Designing a minibinder against a DUF6984 domain-containing protein

The target is a DUF6984 domain-containing protein from Betaproteobacteria, or possibly one domain of it: MRTLLDDEIPLLRRLLVLGGRQERTDHLLIEPLADGGMGSFRIGEFAAVRKLGYTAAEVHFSDADGILVTAVLNVDTQDQLFEVDVWKVDFSSLQRWPIEGAMASVPSSPLLLRTGSPPSEL

The starting design is a three-helix minibinder of 76 residues: GPAFIAFVIQAMAELDEKYGHSPEYVTVKYMIRKLGKKLRRKKIVEVLQTLQAMAANGATPEELERYLEEERRKLQ

Co-folded model of the target and the binder:
Amino acid sequence: MRTLLDDEIPLLRRLLVLGGRQERTDHLLIEPLADGGMGSFRIGEFAAVRKLGYTAAEVHFSDADGILVTAVLNVDTQDQLFEVDVWKVDFSSLQRWPIEGAMASVPSSPLLLRTGSPPSEL
Amino acid sequence: GPAFIAFVIQAMAELDEKYGHSPEYVTVKYMIRKLGKKLRRKKIVEVLQTLQAMAANGATPEELERYLEEERRKLQ
Repeated sequence: MRTLLDDEIPLLRRLLVLGGRQERTDHLLIEPLADGGMGSFRIGEFAAVRKLGYTAAEVHFSDADGILVTAVLNVDTQDQLFEVDVWKVDFSSLQRWPIEGAMASVPSSPLLLRTGSPPSEL
Repeated sequence: GPAFIAFVIQAMAELDEKYGHSPEYVTVKYMIRKLGKKLRRKKIVEVLQTLQAMAANGATPEELERYLEEERRKLQ
């Protein structure tokens, strides 16, 4: 387990703001997950049995290869930060962490738009 | 390639549309993401097509979760 890398901070900060969360990032302990290099990480205590409660926020960005990435902030049933789940839609490794301003609530490509879009507006 | 990406996006959009208002779907979506990260593309397509067929037949989120758990166990 470790603290966040500088490149990881913009994503989590954006998710915290969108999710109405007040946690600070500078001492937050995380554990990277074995997810094929997409960069997902568990937040907080890892030895306890914790259950996924809800998703507090979702962002979208384009990776360096132009492929859509979605990232969510998940919160456990005790209302504690649980995990940042990063998903690149072709299941390949993440090549570049997003900077502030590169993240949105809608897909960056018109080909990825859905009818009846979920309430993930910013 | 591009056909694989388009299929995955479309399949997930269909599942989100059908189940996105269900609290239990959060777990299902989480499992799809985690399982897909361990599978080859051919198997990802097979799993998503199965989920689409189950959805078309009125499967509950719990039934989807049970199928995904069975698939996860095969990776041992």

The site is a set of target strands and their adjoining loops. One part offers the hydrophobic side chains of Ile67, Trp87, Val89 and Phe91, and the binder's first helix lies across them. Another is acidic, with Asp35, Glu83 and Asp85 facing basic residues on the binder's second helix. The third helix reaches the target loop at Asp90 and Phe91. All structures and outcomes here come from computational prediction and assessment of the interface, not from measurement.

We begin with Arg33Asn, in the binder's second helix. The arginine forms a salt bridge with target Asp85, hydrogen-bonds to Thr70 and rests against Trp87. Relative to the starting design, the mutation is predicted to make a far poorer binder. Asparagine still touches Trp87 and hydrogen-bonds to Asp85, but the salt bridge and the Thr70 bond are gone, suggesting that charge and reach matter here.

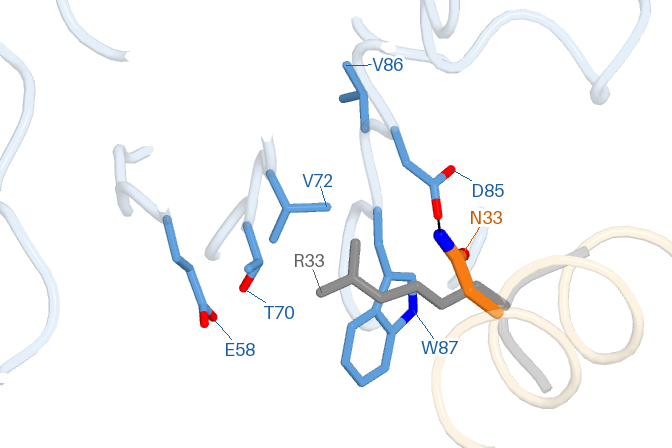
Arg33Asn, with the old side chain in gray, the new one in orange, and target residues including Thr70, Asp85 and Trp87 in blue. Each close-up shows one of several predicted models, with close polar atoms joined by dashes; the text counts only contacts that most of the models share.

The next variant combines Phe4Tyr, Lys37Glu and Arg41Glu. Binder Phe4 lies against target Asp90 and Phe91, and binder Arg41 pairs with that aspartate. Binder Lys37 bridges target Asp35 and Asp85, touches Met38, and hydrogen-bonds to Ser40 and the Val86 backbone. Together, the mutations strongly disfavor predicted binding. The binder can no longer be placed reliably. Repulsion between the new glutamates and the acidic surface is plausible, although no single mutation can be blamed.

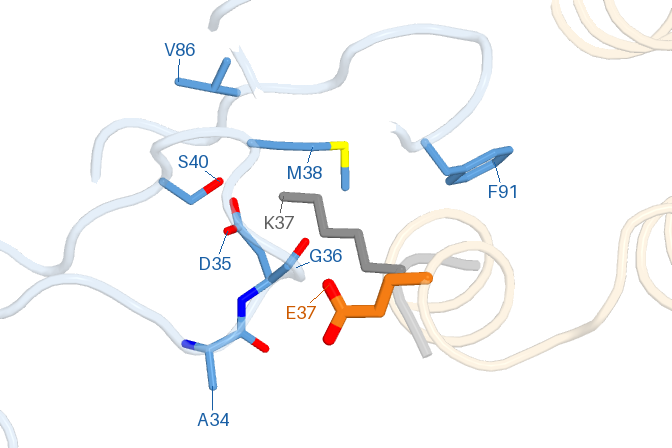
Lys37Glu beside target Asp35, Met38, Ser40 and Val86.

Ile44Arg changes a third-helix residue that leans on target Phe91. Predicted affinity is higher than for the starting design, and Arg44 is carried forward. The arginine also leans on Phe91, while the binder shifts so that its Lys37 meets target Trp87. Binder Arg33 loses its bond to target Thr70, and binder Arg41 its salt bridge. A long, positive side chain may suit an aromatic ring beside acidic Asp90, though Arg44 makes no salt bridge itself.

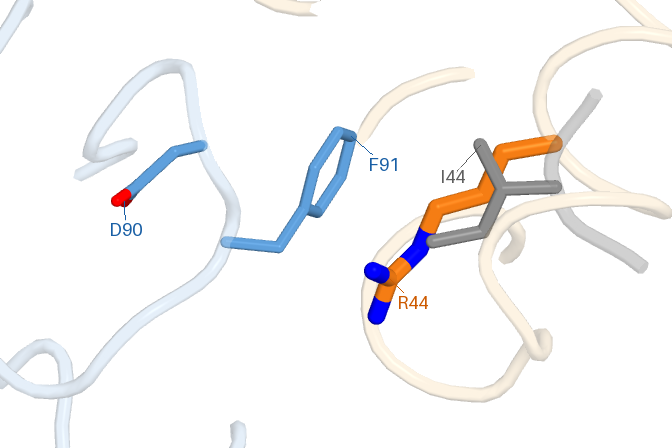
Ile44Arg beside target Asp90 and Phe91.

Arg44His places a ring where the arginine meets target Phe91. Predicted affinity goes down sharply. Histidine keeps that contact, but the binder moves, and its Phe4, Ile5 and Met12 part from target Asp90, Ile67 and Trp87, respectively. The cost may therefore come from a loosened first helix.

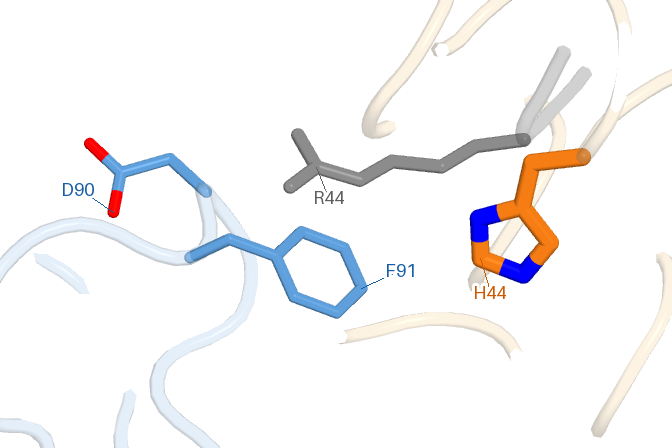
Arg44His with target Asp90 and Phe91.

Now consider Phe4Ile, Phe7Met and Lys37Leu together. Binder Phe4 touches target Asp90 and Phe91, binder Phe7 touches target Leu122, and the lysine holds its polar network around target Asp35 and Asp85. Relative to the best design so far, this variant is modelled as a much poorer binder. In the shifted complex, neither Ile4 nor Met7 has a lasting contact. Leu37 touches target Asp35, Met38 and Phe91 but makes none of the lysine's polar bonds. That loss probably contributes, though it is not tested alone.

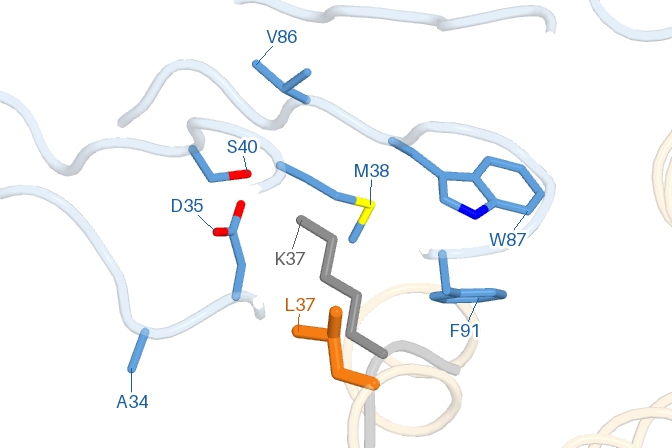
Lys37Leu among target Asp35, Met38, Ser40 and Phe91.

Arg33Trp replaces the arginine that pairs with target Asp85 and lies on Trp87. The mutation strongly disfavors computed binding. No dependable arrangement of the complex emerges. Tryptophan cannot supply a salt bridge, and its rigid bulk may fit poorly where a flexible chain lay.

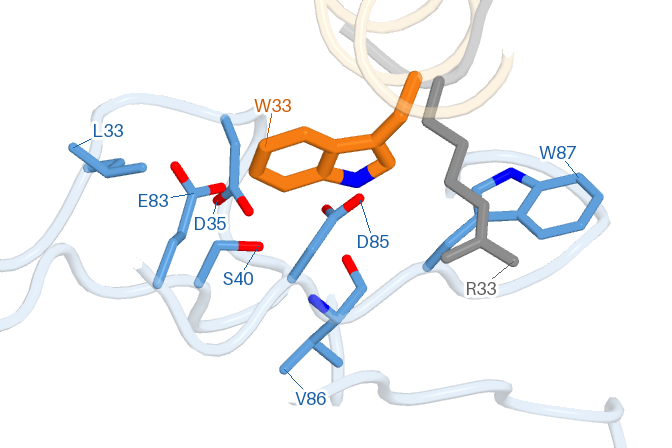
Arg33Trp, laid onto the earlier design's pose, near target Glu83, Asp85 and Trp87.

Arg44Ala trims the side chain resting on target Phe91 to a methyl group. Predicted affinity is far lower than for the best design so far. Alanine makes no stable contact, and as the binder shifts, its Lys37 also leaves Phe91. Binder Arg33 gains hydrogen bonds to target Thr70 and the Asp85 backbone, but these apparently cannot make up for the loss.

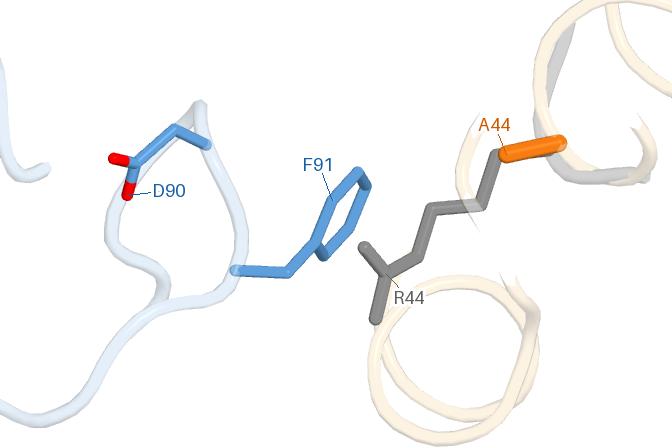
Arg44Ala near target Asp90 and Phe91.

Tyr30Ile alters a second-helix residue that lies against target Leu52 and Glu83 and hydrogen-bonds to the latter. Predicted affinity goes down. Isoleucine retains only the Leu52 contact, and the binder shifts, its Lys34 losing a salt bridge to target Asp85. Tyrosine seems to suit this mixed patch by offering a ring to the leucine and a hydroxyl to the glutamate.

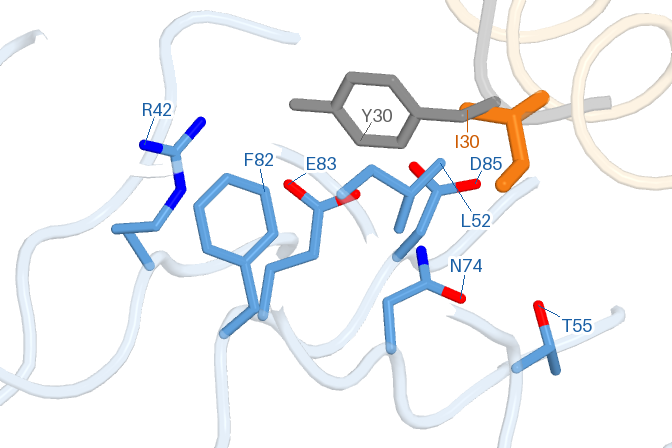
Tyr30Ile with target Arg42, Leu52, Glu83 and Asp85.

Phe4Asp exchanges the first-helix ring touching target Asp90 and Phe91 for a small acid. Relative to the best design so far, it is expected to make a poorer binder. Asp4 finds no lasting partner. The binder moves, separating its Ile5 from target Ile67, although its Arg33 gains hydrogen bonds to target Thr70 and the Asp85 backbone. Lost packing and repulsion from Asp90 are both possible causes.

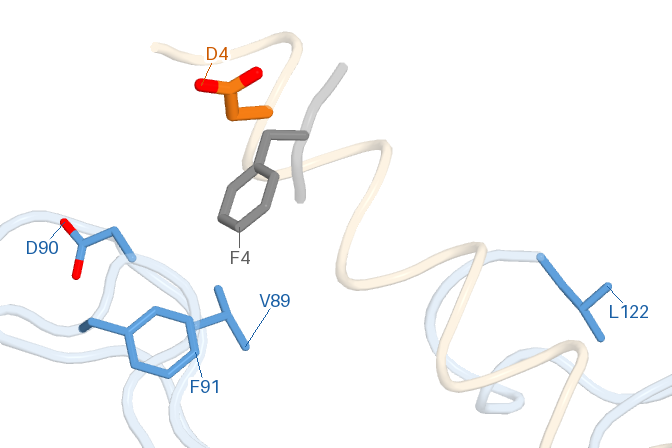
Phe4Asp near target Val89, Asp90 and Phe91.

Another variant combines Phe4Asn, Phe7His and Glu17Asp, all in the first helix. Phe4 meets target Asp90 and Phe91, Phe7 meets target Leu122, and Glu17 has no regular partner. The set has a roughly neutral influence on predicted binding and is not kept. None of the new residues holds a contact, and the binder shifts with the same gains and losses elsewhere as for Phe4Asp. The comparison suggests that the ring is dispensable and that aspartate's charge is the trouble, although the accompanying mutations leave this uncertain.

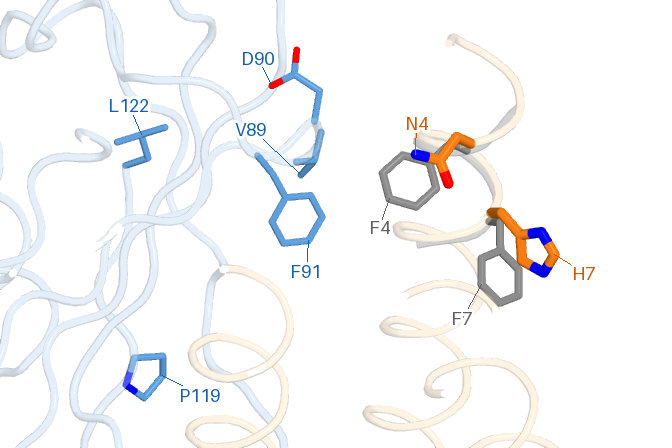
Phe4Asn and Phe7His with target Asp90, Phe91 and Leu122.

Ala3Ser adds a hydroxyl to a binder residue that only grazes target Pro119 and Leu122. Predicted affinity is similar to that of the best design so far, which keeps its alanine. Serine makes no persistent contact, so there is probably little at stake on this edge.

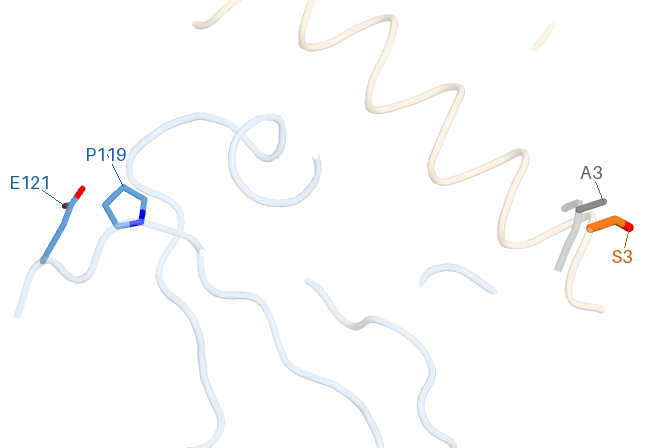
Ala3Ser near target Pro119 and Glu121.

Arg33Phe puts a benzene ring where the arginine engages target Asp85 and Trp87. Predicted affinity drops steeply. The binder's placement becomes uncertain, as it does with tryptophan. Asparagine, tryptophan and phenylalanine differ widely in size but are all uncharged, which points to the Asp85 salt bridge as the likely common loss.

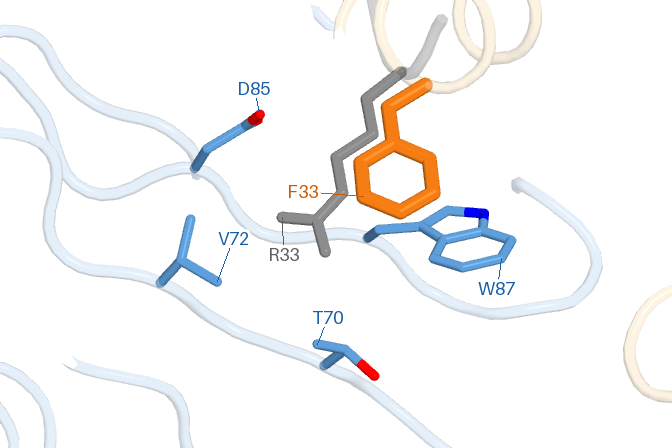
Arg33Phe among target Thr70, Val72, Asp85 and Trp87.

Pro2Leu changes the start of the binder's first helix, where the proline has no sustained contact with the target. Relative to the best design so far, it makes a better binder in the prediction, and Leu2 is kept alongside Arg44. Leucine has no sustained contact either, so the interface does not explain the gain. An effect on the helix end is possible.

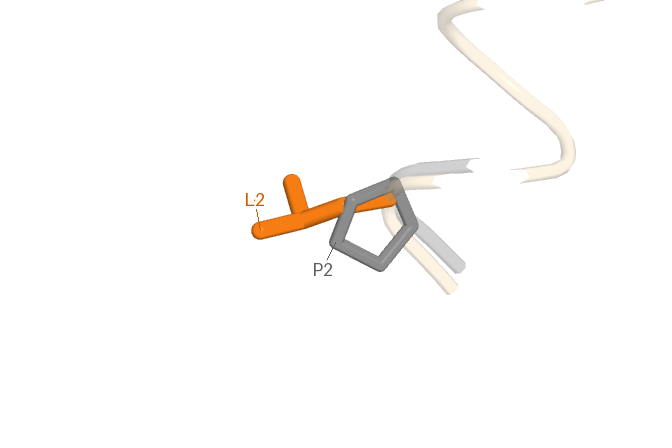
Pro2Leu, with no target residue close enough to be drawn.

Next come Thr27Gln and Lys29Arg in the second helix, with Gln52Arg in the third. Binder Thr27 brushes target Leu52, binder Lys29 pairs with target Glu58, and binder Gln52 has no consistent partner. Together they favor predicted binding, and all three are carried forward. The contacts change little: Gln27 still brushes the leucine, Arg29 keeps the salt bridge, and Arg52 remains unengaged. Arginine's broader charged group might pair better with Glu58, but the gain cannot be assigned to one mutation.

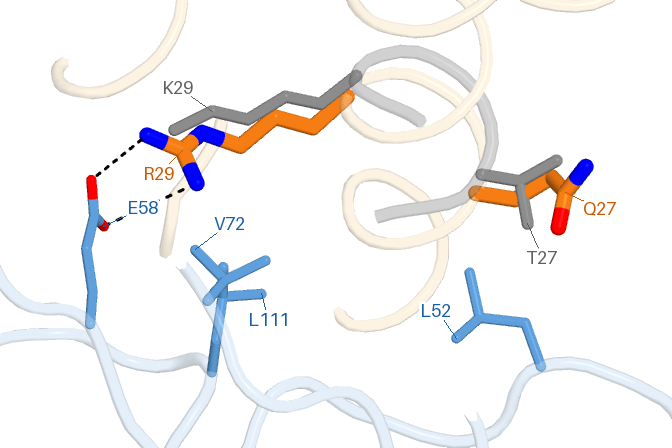
Lys29Arg and Thr27Gln with target Leu52 and Glu58.

His21Met, Tyr30Leu and Gly36Arg are then tried together. Binder His21, in a loop, lightly touches target Pro110, and binder Gly36 just reaches target Phe91. The tyrosine now hydrogen-bonds to target Arg42 and Glu83 while resting on Leu52. Predicted affinity is far lower than for the best design so far. The modelled complex is too uncertain for its contacts to be read. Losing the tyrosine's bonds would agree with Tyr30Ile, but a bulky arginine in place of glycine could also interfere.

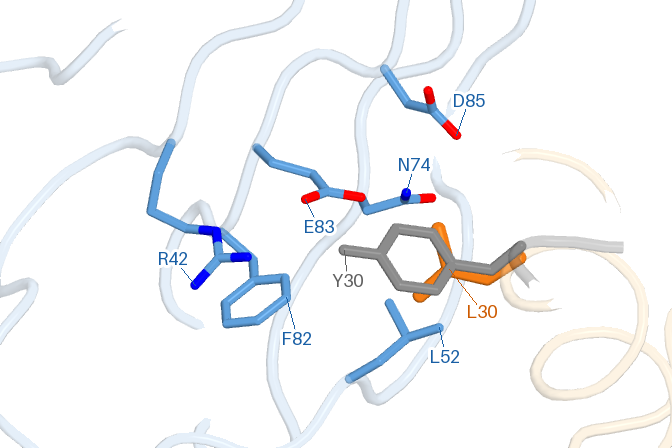
Tyr30Leu beside target Arg42, Leu52 and Glu83.

Ile5Met, Ile9Met and Arg44Gln alter the binder residues facing the hydrophobic patch. Ile5 touches target Ile67 and Asp90, Ile9 touches target Leu68 and Val89, and Arg44 touches target Phe91. Predicted affinity goes down by a large margin. The binder shifts and Met5 trades Asp90 for Val89, while Met9 and Gln44 keep their predecessors' partners. These modest changes do not explain so large a drop. Flexible methionines may fit less snugly, or the lost charge at position 44 may matter.

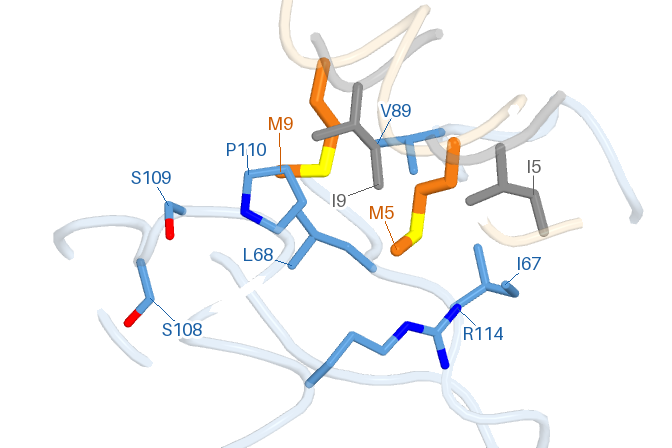
Ile5Met and Ile9Met against target Ile67, Leu68 and Val89.

The best design overall carries Pro2Leu, Thr27Gln, Lys29Arg, Ile44Arg and Gln52Arg. It has a confidently modelled interface and is predicted to bind far better than the start: GLAFIAFVIQAMAELDEKYGHSPEYVQVRYMIRKLGKKLRRKKRVEVLQTLRAMAANGATPEELERYLEEERRKLQ

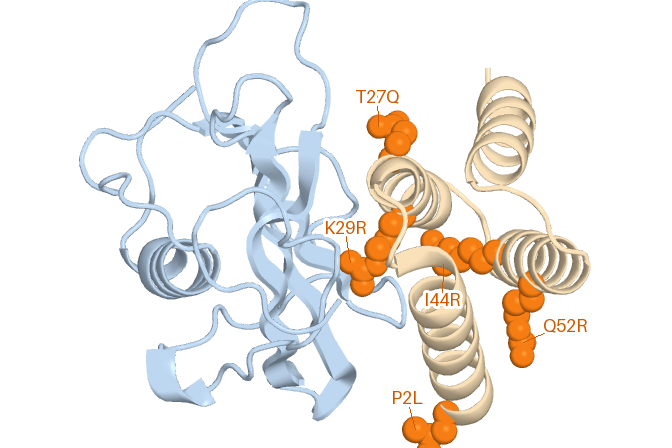
The whole final complex, with the target in pale blue, the binder in pale orange, and the side chains that differ from the start as orange spheres.

For this target, the predictions favor a binder whose second helix lays long, positive side chains along the acidic surface. Binder Arg33 has the clearest support, pairing with target Asp85 while resting on Trp87. Beside it, binder Lys37 bridges target Asp35 and Asp85, binder Lys34 bridges target Glu83 and Asp85, and binder Arg29 pairs with target Glu58. Binder position 30 favors tyrosine, which can both pack and hydrogen-bond, and position 44 favors arginine against target Phe91.

On the binder's first helix, Ile5, Val8, Ile9 and Met12 provide hydrophobic cover for target Ile67, Leu68, Trp87 and Val89, though none is tested alone. Binder positions 3, 4 and 7 appear more tolerant, and leucine is favored over proline at position 2 without a direct contact. The predictions argue against uncharged residues at 33, shorter neutral ones at 44, aliphatic ones at 30 and an acid at 4. On the weaker evidence of combined mutations, they also argue against removing or reversing the positive charge at 37.